# Nanobody swaps against a DUF5678 domain-containing protein

Target, a DUF5678 domain-containing protein from Streptosporangiales: MTSELAERKRALELLRTAFPDYRIVFSKGRWVAVSAGSPPEVFFAESPSRLCGQLFQAQLRAGGTVVPFRRAVPPRDGTAEAAP

Starting nanobody binder, numbered sequentially along the chain: QVQLVESGGGLVQAGGSLRLSCAASGRTSNTVLMGWFRQAPGKEREFVAAISRSGRLTYYADSVKGRFTISRDNAKNTVYLQMNSLKPEDTAVYYCAAVALRYSSSGVSSTTYWGQGTQVTVSS

Backbone model:
């Protein structure tokens, strides 16, 4: 197995584990993540690093603001920019 | 259920180095990914680096590749960001983040815990 292919498989496993609300694939040379939400969020990235950053940041936006030193509260609807 | 405490921020001259630390405590067994973000005045919080729980996978924003190194010490539940060749544009509040899995009867989800941040100021 080539080093590049092994790195891709490990990245897919990590990202899918860390962000289970997303369907994540590598397709046609691009990293793609699609949320299960309504409407679904779609992210495209050139690298797993870029996708990782986008998904981290999407979880920040889902909380509305920077979540303080406490358990995060998921948003109740798809327009959730409201404070938790 | 996870508490994150950053330390190591400060004032440093351009070209200098600084090491940030993020100590994690609480229910850390479900944390699968940790990382660093930064926010400069008037800008959105941006991704800097991430590291898997095993330490095997590391990810970097393009703007910091080759200058910053993320690492971890699992015995101390601590993640580090070594910042070398610092530039004035690296000035920001740096936040530690941890992604933790949450299990329920309807499946698995994840949530992100954030620290309160540590200021890094790079002067010319």
């Amino acid at each position: 197995m080539t080093s590049e292919l092994a790195e891709r498989k490990r990245a897919l496993e990590l990202l899918r584990t860390a962000f289970p609300d997303y369907r994540i694939v590598f397709s046609k040379g691009r990293w793609v993540a699609v949320s299960a939400g309504s409407p679904p969020e779609v992210f495209f990235a050139e690298s797993p690093s870029r996708l990782c950053g986008q998904l981290f940041q999407a979880q920040l936006r889902a909380g509305g603001t920077v979540v303080p030193f406490r358990r995060a509260v998921p948003p109740r609807d798809g327009t959730a920019e409201a404070a938790p | 259920q996870v508490q994150l405490v950053e330390s190591g921020g400060g004032l440093v001259q351009a070209g200098g180095s600084l090491r940030l630390s993020c100590a994690a405590s609480g229910r850390t067994s479900n944390t699968v990914l940790m990382g660093w973000f930064r926010q400069a005045p008037g800008k959105e919080r941006e991704f800097v680096a991430a590291i898997s729980r095993s330490g095997r996978l590391t990810y970097y924003a393009d703007s910091v590749k080759g200058r910053f190194t993320i690492s971890r010490d699992n015995a101390k539940n601590t993640v580090y960001l070594q910042m070398n060749s610092l530039k004035p544009e690296d000035t920001a509040v740096y936040y530690c983040a941890a992604v933790a899995l949450r299990y329920s009867s309807s499946g698995v989800s994840s949530t992100t815990y954030w620290g309160q941040g540590t200021q890094v100021t790079v002067s010319s």

All structures and binding outcomes here are computed predictions, not measurements.

## Step 1: Tyr103Phe and Ser106Gly

The Tyr103Phe/Ser106Gly variant's predicted binding parallels the running best, the starting design. Neither CDR3 position holds a stable contact with the target before or after, so the hydroxyls removed seem to contribute little. Neither swap is kept.

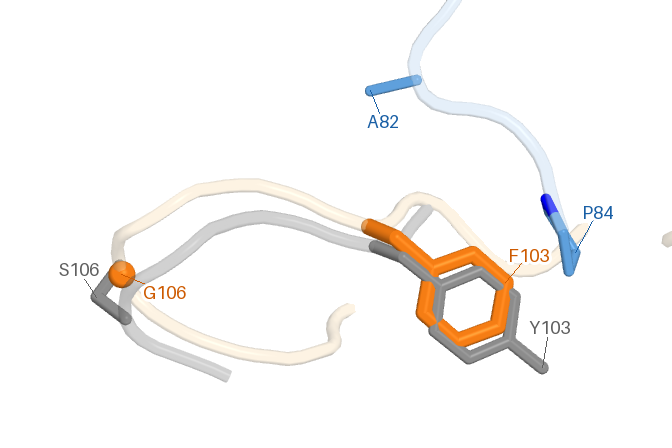
Tyr103Phe and Ser106Gly with target Ala82 and Pro84, showing old side chains in gray, new ones in orange and target residues in blue. The close-ups each come from a single predicted structure, whose polar contacts are dashed; some don't hold up in repeat predictions, and the text doesn't count them.

## Step 2: Leu33Ile and Leu101Pro

Leu33Ile and Leu101Pro probably leave the binder holding the target less tightly. In CDR1, Leu33 lies against target Leu14, Ala18, Phe19 and Phe56, whereas Ile33, branched nearer the backbone, reaches only Phe56. In CDR3, Leu101 rests on target Thr17, which Pro101 merely grazes. Either loss of packing could explain the decline, and the pair is dropped.

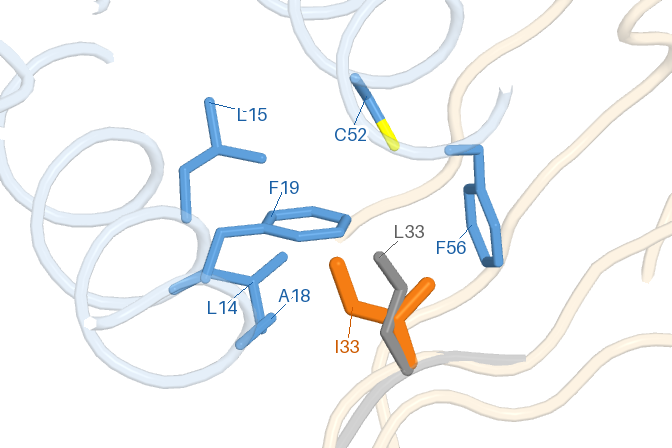
Leu33Ile with target Leu14, Ala18, Phe19 and Phe56, the old binder overlaid on the new pose.

## Step 3: Leu101His and Thr112Phe

If we introduce Leu101His and Thr112Phe, we expect much looser binding. His101 stays on target Thr17 and adds a hydrogen bond to its backbone. Phe112, also in CDR3, spreads over target Phe19, Phe56 and Gln59 but cannot make threonine's hydrogen bond to Gln59. The binder moves, its Ser110 also loses a bond to Gln59, and its Val99 leaves target Phe19. The ring may be crowding its neighbours. Both swaps are discarded.

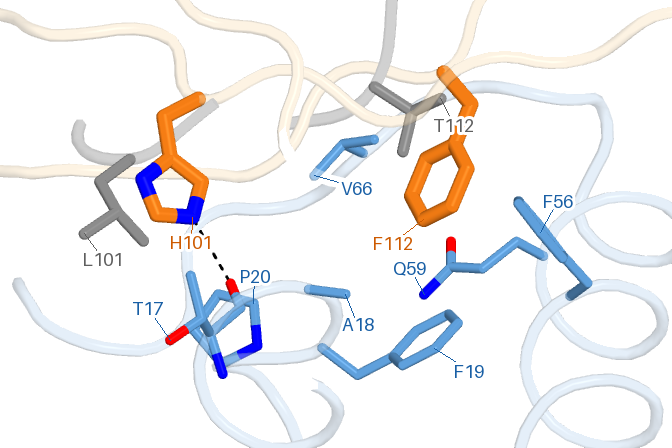
Thr112Phe and Leu101His with target Thr17, Phe19, Phe56 and Gln59.

## Step 4: Tyr59Phe and Ser110Leu

In the model, the Tyr59Phe/Ser110Leu variant performs far worse than the running best. Phe59 in CDR2 keeps tyrosine's contacts with target Leu14, Pro48, Ser49 and Cys52. Ser110 in CDR3 hydrogen-bonds to the target's Ala18 backbone and Gln59, while Leu110 offers only nonpolar contact with Ala18, Phe19 and Pro20. Those missing bonds are the likelier cause, and the variant is set aside.

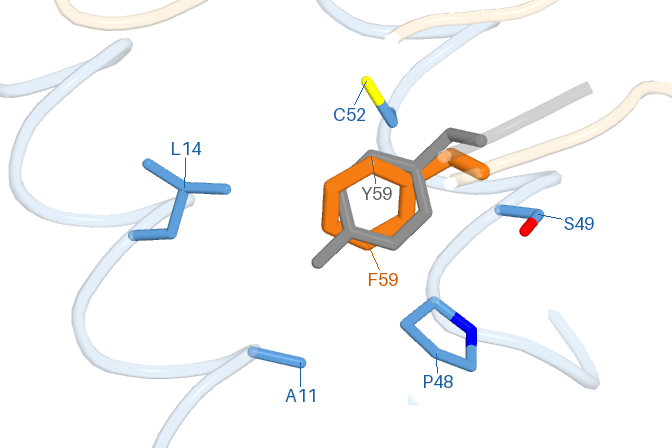
Tyr59Phe with target Leu14, Pro48, Ser49 and Cys52.

## Step 5: Ala97His and Ser110Lys

The predicted effect of Ala97His and Ser110Lys on binding is strongly negative. The variant has no reliable placement on the target, so its contacts are unknown. Histidine brings a polar ring where CDR3's Ala97 meets target Phe56, and lysine puts a long, charged chain where serine sits close to the target backbone. Either could be unsuitable, and neither is kept.

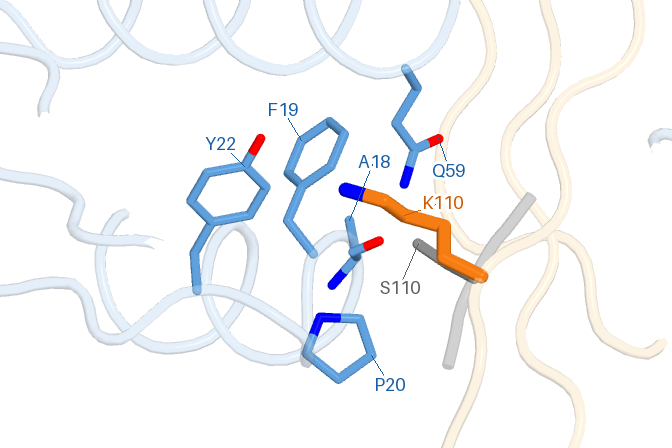
Ser110Lys overlaid on the earlier pose, with target Ala18, Phe19, Pro20 and Gln59.

## Step 6: Leu101Glu and Thr112Ile

Owing to Leu101Glu and Thr112Ile, the modelled complex weakens. Glu101 still touches target Thr17 but gains no salt bridge for its charge. Ile112 contacts target Phe56 and Gln59 without threonine's hydrogen bond. As in step 3, a larger residue at 112 comes with binder Val99 leaving target Phe19, again suggesting limited room. The running best stands.

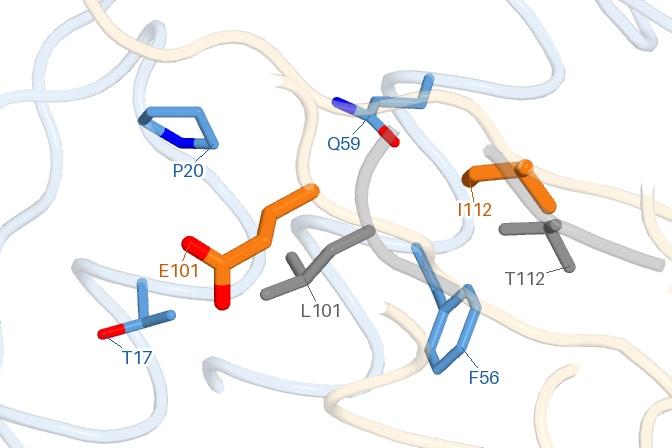
Thr112Ile and Leu101Glu with target Thr17, Pro20, Phe56 and Gln59.

## Step 7: Gly35Lys and Tyr59Met

The Gly35Lys/Tyr59Met variant's predicted binding falls far short of the running best, and the model cannot place it with confidence. Gly35 in CDR1 only brushes target Phe56, so lysine may force bulk and charge against that ring. Methionine also removes the flat aromatic face lying on target Leu14 and Pro48. The two effects cannot be separated, and both swaps are dropped.

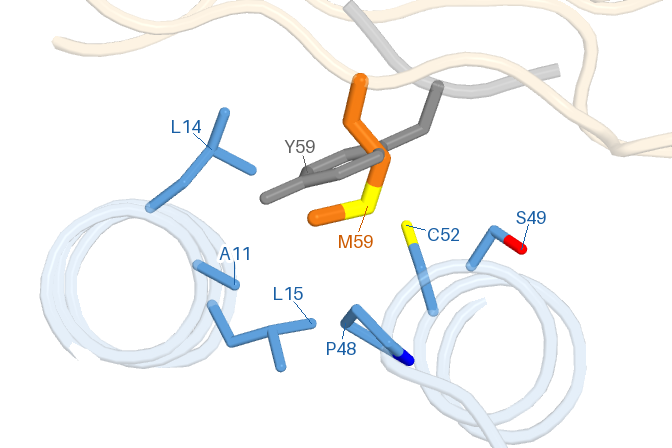
Tyr59Met with target Leu14, Pro48, Ser49 and Cys52.

## Step 8: Arg56Tyr and Thr112His

Probably, Arg56Tyr and Thr112His leave the binder gripping the target far less tightly. The CDR2 swap looks favorable locally: Arg56 hardly reaches the like-charged target Arg10, while Tyr56 lies against it and forms a hydrogen bond. His112, however, touches target Phe56 and Gln59 without threonine's bond, and binder Val99 again loses target Phe19. That recurring pattern makes 112 the stronger suspect. Neither swap is kept.

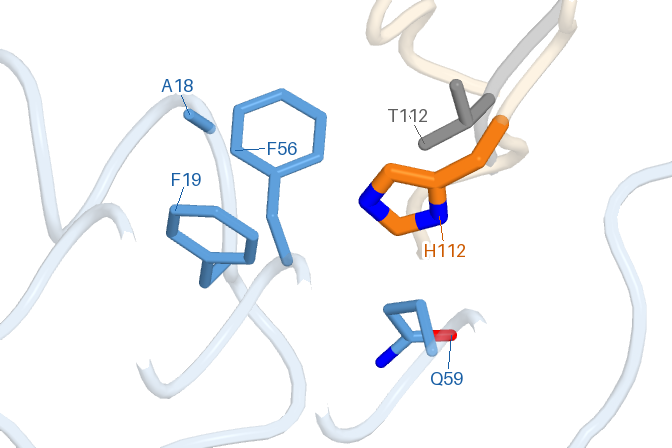
Thr112His with target Ala18, Phe19, Phe56 and Gln59.

## Step 9: Tyr59Phe and Leu101Ile

With Tyr59Phe and Leu101Ile, the prediction is tighter binding. Phe59 covers the same largely nonpolar target patch as tyrosine, apparently without needing the hydroxyl. Ile101 keeps target Thr17 and adds Ala18, although binder Leu33 slips off target Leu14. Which swap helps is unresolved, but the tolerance of Phe59 here points to Ser110Leu as the problem in step 4. Both swaps enter the running best.

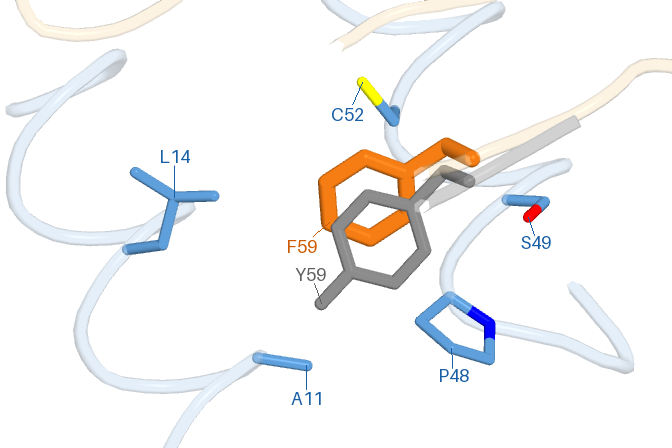
Tyr59Phe with target Ala11, Leu14, Pro48, Ser49 and Cys52.

## Step 10: Ala97Trp and Tyr113Lys

Against the target, the Ala97Trp/Tyr113Lys variant is predicted to perform better than the running best. Trp97 replaces a methyl group with a broad aromatic surface against target Phe56, while CDR3 position 113 has no lasting contact in either form.

The interface rearranges. Binder Leu33 and Val99 leave target Phe56, Leu33 regains target Leu14, and framework Phe47 takes over from framework Arg45 in making a backbone hydrogen bond with target Gln57. Tryptophan is the more plausible contributor, though it is not tested alone. Both swaps carry forward.

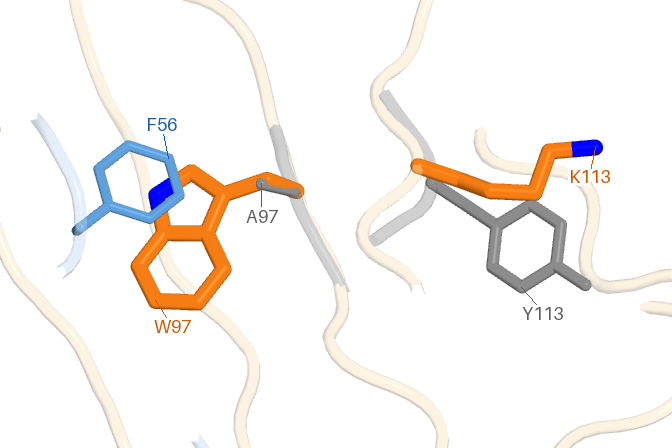
Ala97Trp and Tyr113Lys with target Phe56, the old binder overlaid on the new pose.

## Step 11: Ser54Asn and Tyr103Trp

The computed effect of Ser54Asn and Tyr103Trp on binding is neutral. Position 54 in CDR2 makes no persistent contact as either residue. Binder Tyr103 now touches Glu81 in the target's tail, and Trp103 gives that up, suggesting the contact matters little. The running best is unchanged.

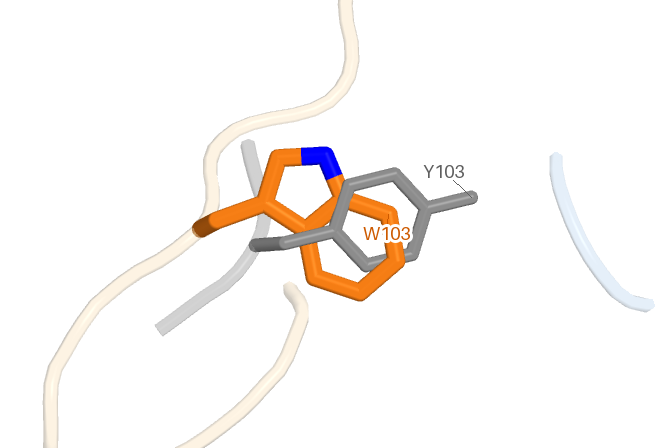
Tyr103Trp, with no target residue close enough to draw.

## Step 12: Ser52Thr and Ser110Asn

With Ser52Thr and Ser110Asn, the complex is expected to weaken sharply, and no trustworthy binding arrangement emerges. Ser52 in CDR2 touches target Leu14, while Ser110 bonds to the target's Ala18 backbone and rests against Pro20. Both replacements are polar but larger. Alongside leucine and lysine at 110, this suggests that serine's small size matters as well as its hydrogen bonding, though Thr52 may share the blame. The pair is discarded.

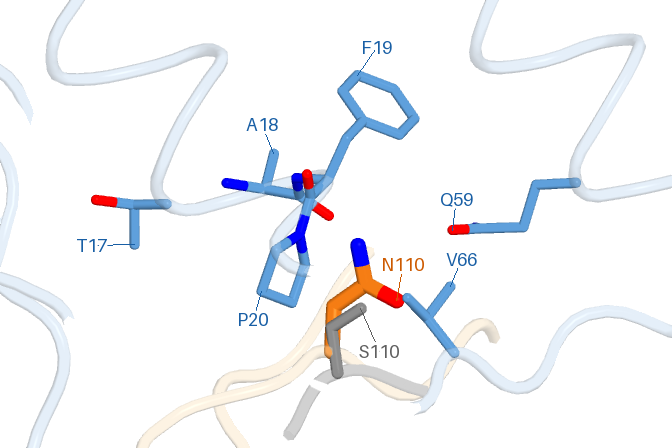
Ser110Asn overlaid on the earlier pose, with target Ala18, Pro20 and Gln59.

## Step 13: Phe59His and Val108Phe

The Phe59His/Val108Phe variant's modelled binding greatly underperforms the running best, and its position on the target is uncertain. Histidine is smaller and more polar than phenylalanine, which may suit the target's Leu14 and Pro48 patch poorly. In CDR3, Phe108 may be too bulky where valine meets target Pro20. Neither swap is retained.

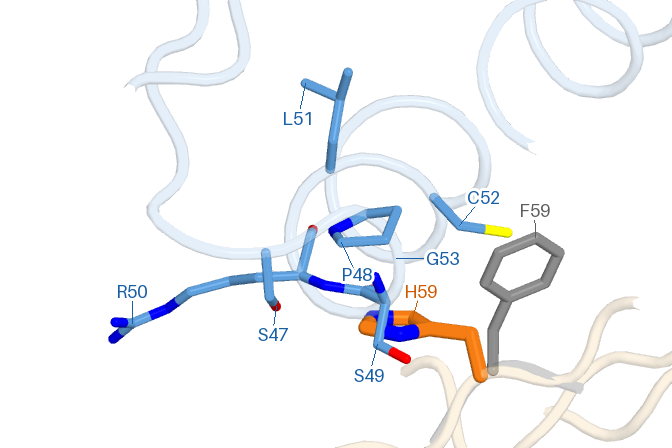
Phe59His overlaid on the earlier pose, with target Pro48, Ser49 and Cys52.

## Step 14: Arg27Val and Val99Ile

Arg27Val and Val99Ile probably leave the binder holding the target more tightly. In the running best, CDR3's Val99 contacts only target Ala18, and isoleucine's extra carbon extends that to Phe19. Arg27 in CDR1 only skims the target's tail, and Val27 has no stable contact. Better filling of the hydrophobic patch is the simplest reading, although removing the charge could contribute. Both swaps join the running best.

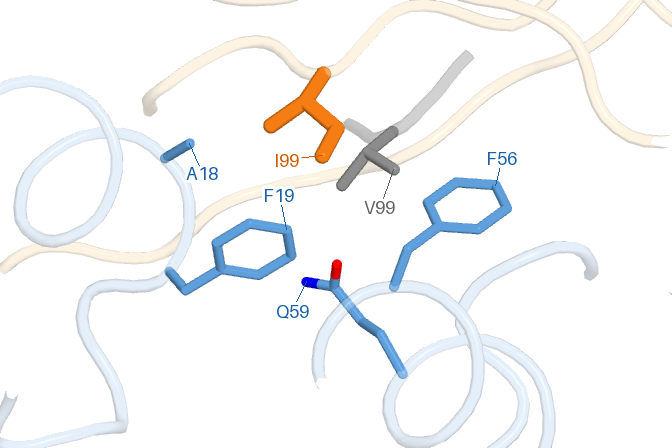
Val99Ile with target Ala18, Phe19, Phe56 and Gln59.

## Step 15: Phe59Leu and Ser106Lys

If we introduce Phe59Leu and Ser106Lys, the model shows much looser binding. Leu59 touches the same target residues as phenylalanine, and position 106 remains without a stable partner, so the local contacts do not explain the drop. The binder resettles, with its Val32 leaving target Ala18 and its Leu33 leaving target Phe19. Together with the methionine and histidine variants, this hints that 59 needs a large, flat ring. Both swaps are dropped.

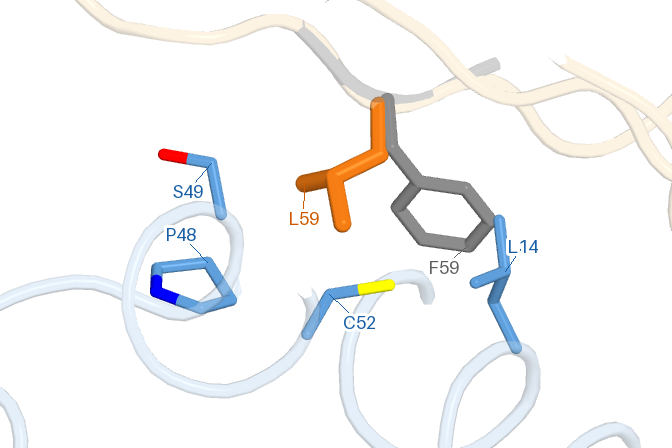
Phe59Leu with target Leu14, Pro48, Ser49 and Cys52, the old binder overlaid on the new pose.

## Step 16: Ser104Arg and Ser110Tyr

The Ser104Arg/Ser110Tyr variant is predicted to perform much worse than the running best. CDR3 position 104 has no lasting contact before or after. Tyr110 keeps target Pro20 and reaches Val66 and Pro68, but forfeits the hydrogen bond to the Ala18 backbone. Binder Val108 also loses target Pro20. The added surface apparently cannot replace serine's close fit, and neither swap is kept.

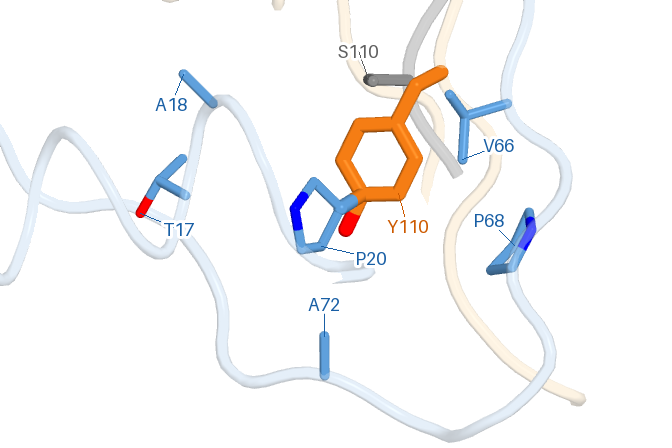
Ser110Tyr with target Ala18, Pro20, Val66 and Pro68, the old binder overlaid on the new pose.

## Step 17: Tyr103Trp and Ser104Lys

The expected effect of Tyr103Trp and Ser104Lys on binding is neutral. Neither position engages the target consistently before or after. Since a long, positive side chain is tolerated at 104, Ser110Tyr becomes the likelier cause of the decline in step 16. The running best stands.

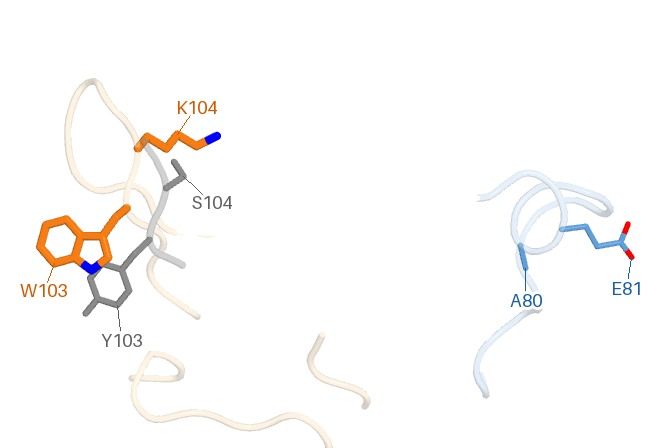
Ser104Lys and Tyr103Trp with target Ala80 and Glu81.

## Step 18: Val32Pro and Ile101Leu

With Val32Pro and Ile101Leu, the modelled complex holds about as well as before. Pro32 in CDR1 preserves valine's contacts with target Thr17 and Ala18. Leu101 stays on target Thr17 and also reaches Pro20. Similar nonpolar side chains seem interchangeable here, which cautions against crediting Ile101 alone in step 9. Neither swap is adopted.

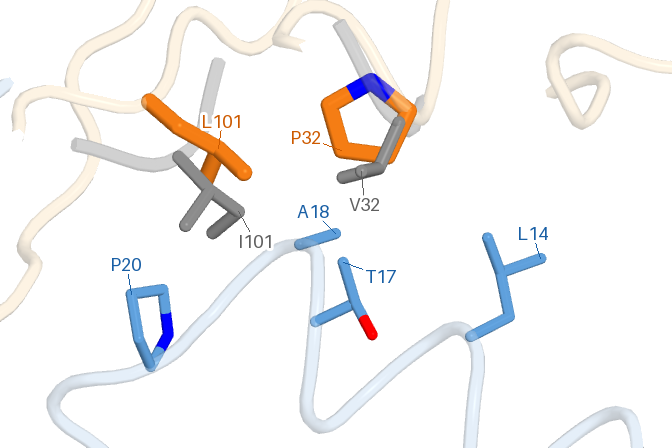
Val32Pro and Ile101Leu with target Thr17, Ala18 and Pro20.

## Step 19: Leu57Tyr and Thr112Ser

The Leu57Tyr/Thr112Ser variant's predicted binding falls well below the running best. In CDR2, Leu57 lies against target Arg10, Ala11 and Leu14. Tyr57 loses Ala11 but adds hydrogen bonds to target Glu7 and Arg10, which may be worth little where water competes for them. Ser112 lacks threonine's methyl group and hardly reaches target Phe56. Thr112 no longer bonds to target Gln59 in the running best, so its value may lie mainly in its shape. Both swaps are dropped.

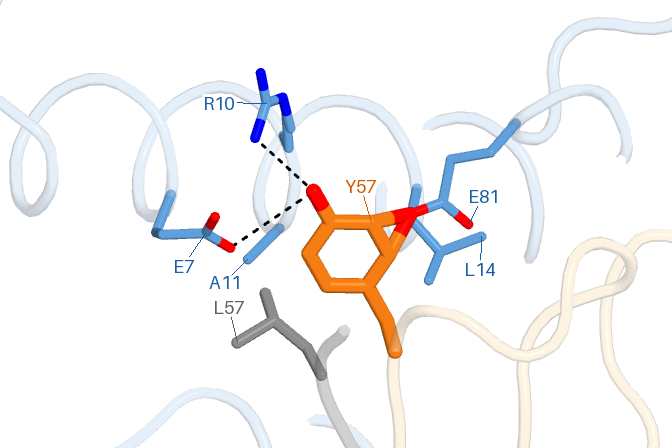
Leu57Tyr with target Glu7, Arg10, Ala11 and Leu14.

## The final design

The best design overall comes from step 14 and carries Arg27Val, Tyr59Phe, Ala97Trp, Val99Ile, Leu101Ile and Tyr113Lys. Its predicted binding is far better than the starting design's, and its interface is modelled with confidence.

Final sequence: QVQLVESGGGLVQAGGSLRLSCAASGVTSNTVLMGWFRQAPGKEREFVAAISRSGRLTFYADSVKGRFTISRDNAKNTVYLQMNSLKPEDTAVYYCWAIAIRYSSSGVSSTTKWGQGTQVTVSS

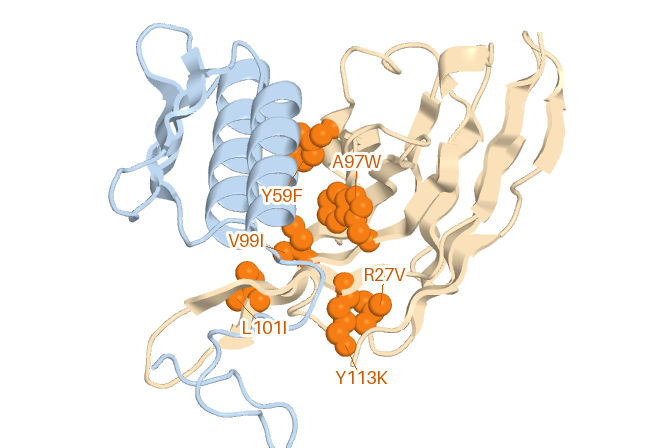
The final complex, with the target in pale blue, the binder in pale orange and side chains that differ from the start as orange spheres.

## What this target wants from a binder

The predictions favor hydrophobic coverage of the target's helical surface around Leu14, Ala18, Phe19 and Phe56. On the binder, that means tryptophan at 97 against Phe56, isoleucine at 99 against Ala18 and Phe19, and leucine at 33. Phenylalanine at 59, or less favorably perhaps tyrosine, covers target Leu14, Pro48, Ser49 and Cys52, with binder Leu57 alongside. Valine or proline suits binder position 32, and isoleucine or leucine suits 101.

The framework also contributes, though no swap tests these contacts. Binder Phe37 and Phe47 meet target Phe56, binder Arg45 and Trp114 meet target Leu60, and binder Asp62 forms a salt bridge with target Arg50.

The predictions also favor keeping binder Ser110, small and bonded to the target's Ala18 backbone, and binder Thr112, fitted against target Phe56. Every variant altering either fares worse. They argue against methionine, leucine or histidine at binder position 59 and, more tentatively, against added bulk at 35 or 108. New hydrogen bonds at the rim do not rescue variants that disturb these central positions, and the swaps tried at binder 54 and 103 bring no predicted gain. Because every swap comes in a pair, these single-position preferences remain inferences.